# Nanobody edits against a bacterial PilZ domain-containing protein

The target is a bacterial PilZ domain-containing protein, possibly a single domain of it. The site consists of several strands, their neighbouring loops and the C-terminal tail.

Target sequence: MATLELINLHCHRKRDLTGKDEPRIKVDGVVVWNGVMNKGDDLSLRPTSVEFEGDCQVILDEMHNQNPKQIGAAVTIRESGNPASLHFKTSGAWYEMTFEVAVSPPATTSARRSI

Starting nanobody (VHH) sequence: QVQLQESGGGLVMTGGSLRLSCAVSGRTSIVKSAAWFRQAPGKEREFVSGMRLSDGNTYSADSVKDRFTISRDKTKNTVYLQMNSLKPEDTAVYYCAAAAVPITVGWGYEDLYAYWGQGTQVTVSS

All structures and outcomes here are computational predictions, untested by experiment. Residues are numbered sequentially along each chain rather than by an antibody scheme. The starting nanobody has no reliable modelled placement on the target.

## V105G

Once V105G is introduced in CDR3, the predicted interaction weakens relative to the starting design. Glycine removes a hydrophobic side chain and adds flexibility, but neither design is placed reliably, so contacts cannot explain the loss. The edit is dropped.

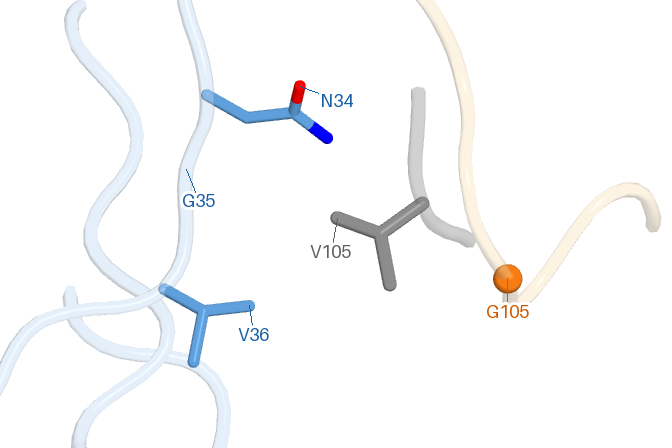
V105G beside target N34, G35 and V36, with the old side chain gray, the new one orange and target residues blue. Dashes in these pictures mark polar contacts in a single prediction; only those that persist from model to model count as bonds in the text.

## V105T

In the predictions, V105T appears to compromise binding. Threonine keeps valine's branched shape but swaps a methyl for a hydroxyl. Together with the glycine result, this suggests a preference for a hydrophobic side chain, although the placement is still uncertain. The starting design remains the best design so far.

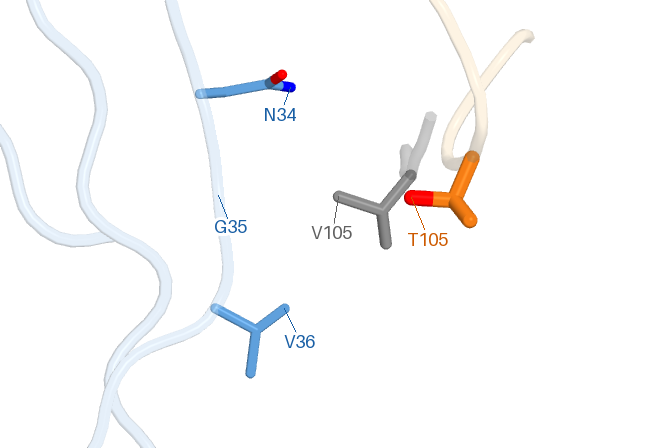
V105T with target N34, G35 and V36.

## L53F + A114P

As for L53F + A114P, the nanobody is predicted to bind worse. The edits put an aromatic ring in CDR2 and a backbone-restricting proline in CDR3. There are no dependable contacts to interpret, and the loss cannot be assigned to either edit. Neither is kept.

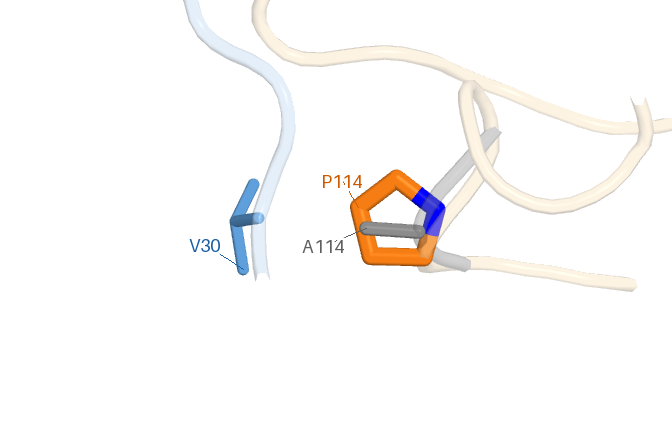
A114P near target V30.

## T28L

For T28L, the computed consequence for complex formation is a gain. The nanobody now adopts a defined position, with this CDR1 leucine resting against I115, the target's last residue. Replacing a small polar side chain with a longer hydrophobic one plausibly helps hold the tail. This variant becomes the best design so far.

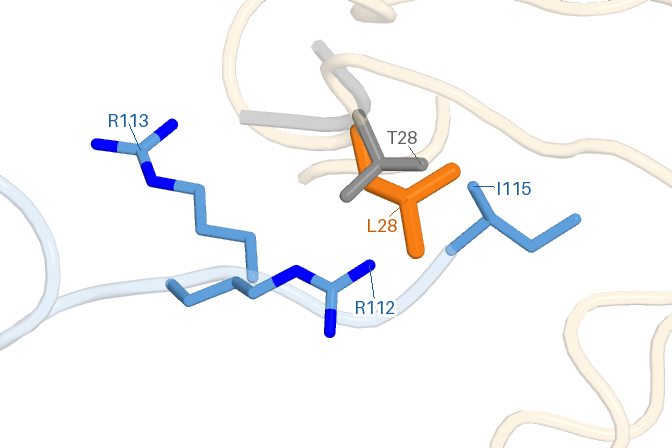
T28L with target R112, R113 and I115.

## D111A

Once D111A is added, the modelled interaction weakens sharply. In the best design so far, CDR3 residue D111 forms a salt bridge with target R24. Alanine removes the charge, and the nanobody no longer has a reliable placement, suggesting that this pair helps orient it. D111 is retained.

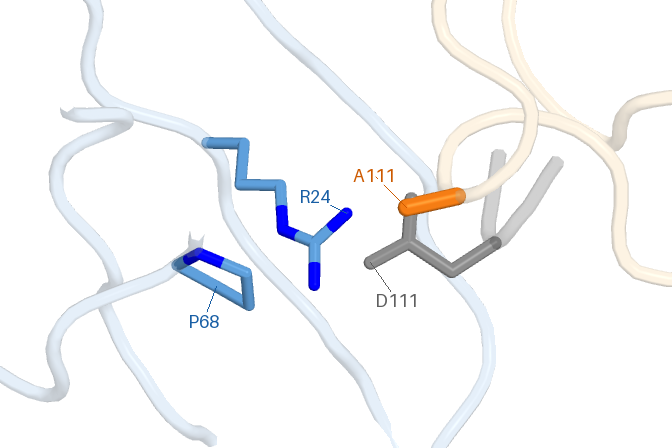
D111A with target R24 and P68.

## V101A + P102A

By the calculations, V101A + P102A appears to boost binding greatly. In CDR3, A101 lies against target V31, V32 and W33, just as valine does. P102 has no consistent contact, while A102 grazes target N34. Nearby, nanobody T104 gains a hydrogen bond to the backbone of N34.

A smaller side chain, release of proline's backbone constraint, or both may let the loop settle against the strand, but the contributions cannot be separated. Both edits join T28L in the best design so far.

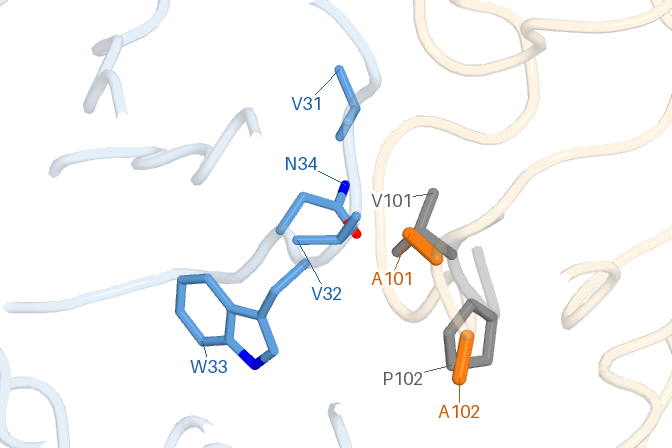
V101A + P102A along target V31, V32, W33 and N34.

## L112D

As for L112D, the nanobody ends up with far worse predicted binding. CDR3 residue L112 sits against target R24, V31 and N34. Aspartate keeps the V31 contact and forms a salt bridge with R24, but the bridge from nanobody D111 disappears, as does the contact of nanobody L28 with target R113.

New hydrogen bonds from nanobody T104 to target N34 and from nanobody Y109 to target E22 do not compensate. The edit seems to give up nonpolar packing merely to exchange one salt bridge for another, and it is discarded.

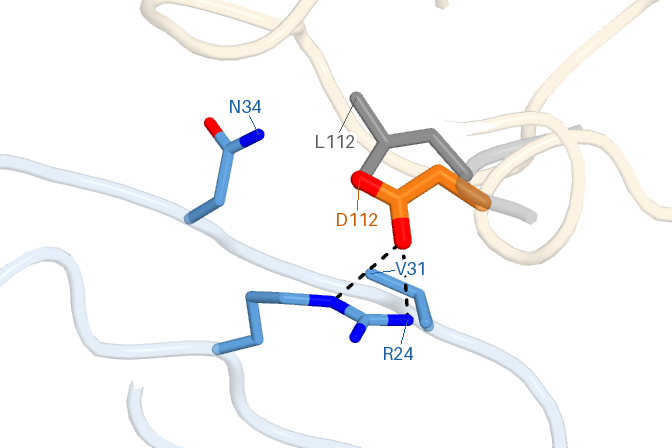
L112D with target R24, V31 and N34.

## S29G

For S29G, the predicted effect on complex formation is negligible. CDR1 residue S29 leans on target R112, which glycine only brushes, while nanobody V105 gains contact with target E22. The serine side chain probably contributes little, or the two changes offset each other. The best design so far keeps S29.

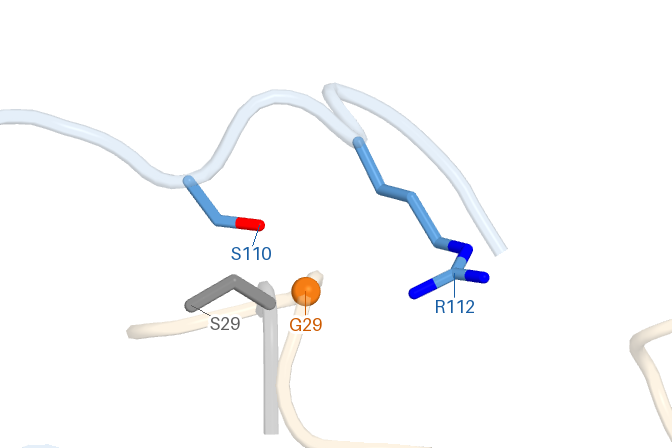
S29G with target S110 and R112.

## L112E

Once L112E is introduced, the computed interaction weakens. Glutamate trades leucine's packing against target R24, V31 and N34 for a salt bridge to R24 and a hydrogen bond to N34. Nanobody T104 also gains a hydrogen bond to N34, while nanobody L28 again loses target R113.

The bridge from nanobody D111 survives, which may explain why the loss is smaller than with aspartate. Both results suggest that this spot suits a hydrophobic side chain despite the nearby positive charge. Leucine stays.

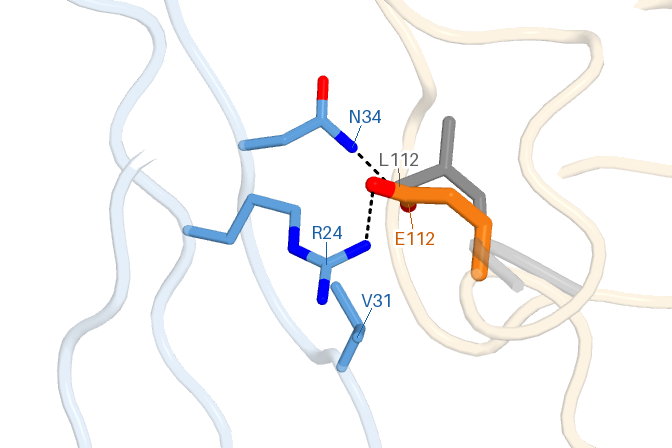
L112E with target R24, V31 and N34.

## L53K + A101Y

In the predictions, L53K + A101Y appears to compromise binding severely. In CDR2, lysine loses the contact that leucine makes with target I115. In CDR3, tyrosine keeps alanine's contacts with target V31, V32 and W33 and adds packing and a hydrogen bond to N34. Nanobody V105 gains contact with N34, and nanobody Y109 a hydrogen bond to target E22.

The hold on the tail loosens further: nanobody V24 and R72 lose target I115, and nanobody L28 loses target R113. This variant alone cannot show which edit is responsible, and neither is carried forward.

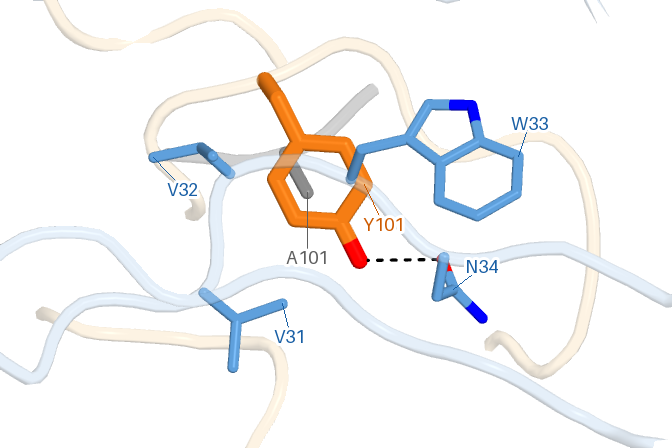
A101Y with target V31, V32, W33 and N34.

## A101I

As for A101I, the nanobody is expected to bind far worse. Alanine fits against target V31, V32 and W33, whereas the isoleucine variant cannot be placed with confidence. A bulky, branched side chain may keep CDR3 from approaching the strand closely. The edit is dropped.

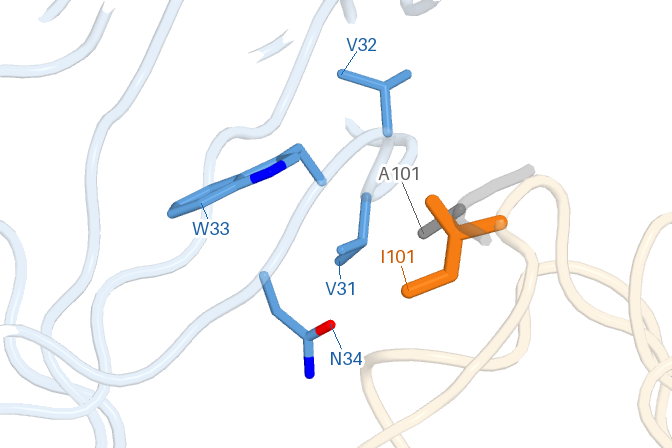
A101I with target V31, V32, W33 and N34.

## A101Y

For A101Y alone, the modelled consequence is a large loss of binding. Tyrosine again keeps alanine's contacts and adds packing and a hydrogen bond to target N34, with the same gains at nanobody V105 and Y109. However, nanobody T104 loses its hydrogen bond to the N34 backbone, and nanobody Y109 and L112 lose target Q66 and R24, respectively.

As with isoleucine, extra bulk seems to unsettle the rest of the loop. Tyrosine is thus sufficient for a large loss, leaving the effect of L53K unresolved. Alanine is retained.

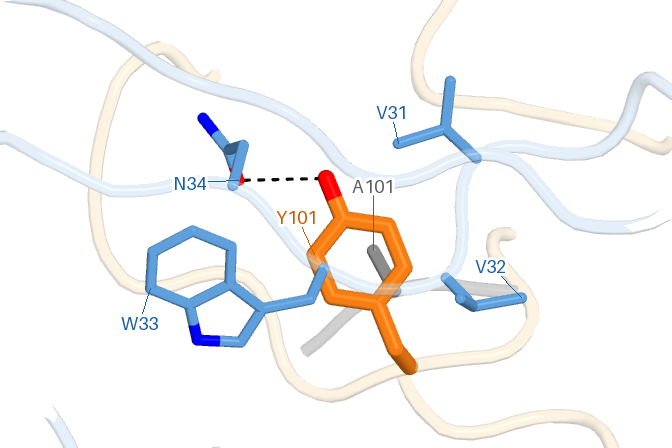
A101Y beside target V31, V32, W33 and N34.

## V105L

Once V105L is introduced, the predicted interaction persists essentially unaltered. Both side chains lie against target G35 and V36, and both residues hydrogen-bond to target N34 through their own backbone. Nanobody T104 loses its bond to the N34 backbone without evident net cost. This tolerance fits the hydrophobic preference suggested by glycine and threonine in the starting design. Valine stays.

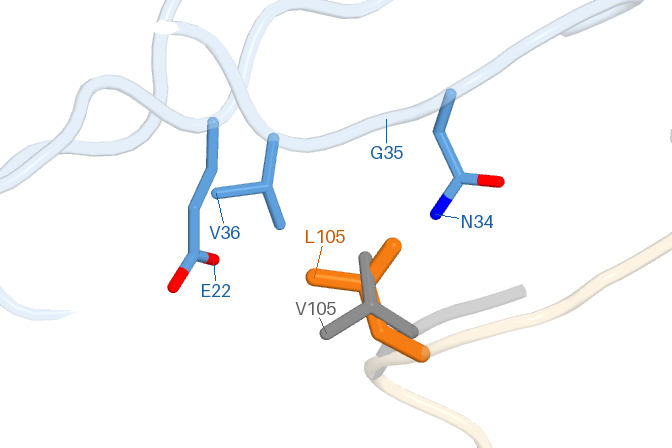
V105L with target E22, N34, G35 and V36.

## S29T + L112V

By the calculations, S29T + L112V appears to compromise binding. In CDR1, threonine keeps serine's contact with target R112 and adds target A111. In CDR3, the shorter valine only skims target R24 and V31 and no longer reaches N34. Reduced packing there would agree with the aspartate and glutamate results, but neither edit is tested alone. Both are discarded.

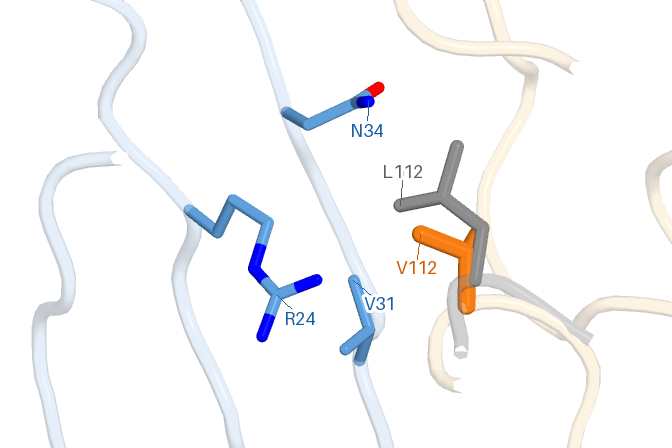
L112V with target R24, V31 and N34.

## T104Q

As for T104Q, the nanobody ends up with better predicted binding. CDR3 residue T104 hydrogen-bonds to the backbone of target N34. Glutamine bonds to N34 through its own backbone and also packs against it, so the longer side chain may cover this part of the strand more fully. The edit is kept.

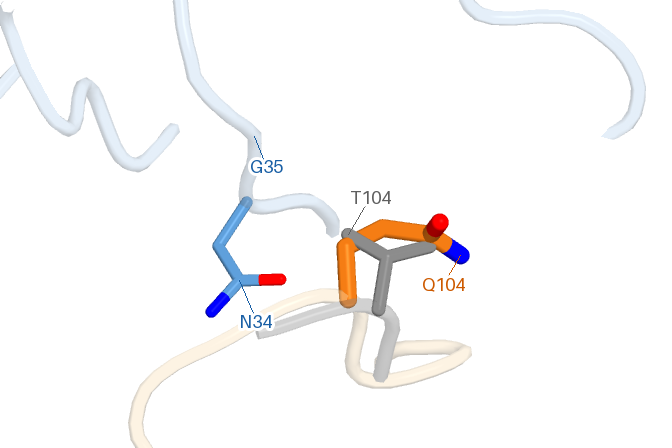
T104Q with target N34 and G35.

## T28L + V101A + P102A + T104Q

The best design overall carries these four edits. It is predicted to bind far better than the starting nanobody, and its interface is modelled with confidence.

Final sequence: QVQLQESGGGLVMTGGSLRLSCAVSGRLSIVKSAAWFRQAPGKEREFVSGMRLSDGNTYSADSVKDRFTISRDKTKNTVYLQMNSLKPEDTAVYYCAAAAAAIQVGWGYEDLYAYWGQGTQVTVSS

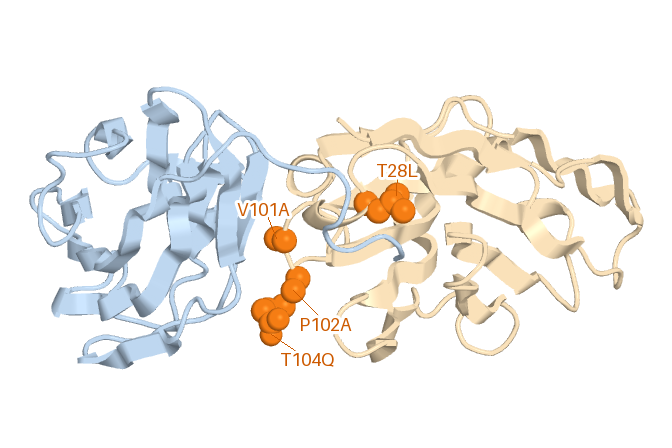
The whole final complex, with the target pale blue, the nanobody pale orange and the side chains changed by T28L + V101A + P102A + T104Q as orange spheres.

## What this target wants from a binder

The predictions favor a nanobody that holds both the tail and the strands. At the tail, they favor hydrophobic leucine over threonine at nanobody position 28, against target R113, S114 and I115. The CDR1 backbone hydrogen-bonds to target R112, and framework residues V24, R72, K74 and N77 gather around target I115.

Along the strands, they favor a CDR3 with a small residue at 101 against target V31 to W33, supported here by alanines introduced together at 101 and 102. They also favor glutamine at 104 against target N34, valine or leucine at 105 against target V36, aspartate at 111 paired with target R24, and leucine at 112 across target R24 and V31.

On the nanobody, the predictions argue against bulk at 101, glycine or threonine at 105, removing the charge at 111 and adding an acidic residue at 112. A new salt bridge or hydrogen bond is no assurance of better predicted binding when it comes at the expense of existing contacts.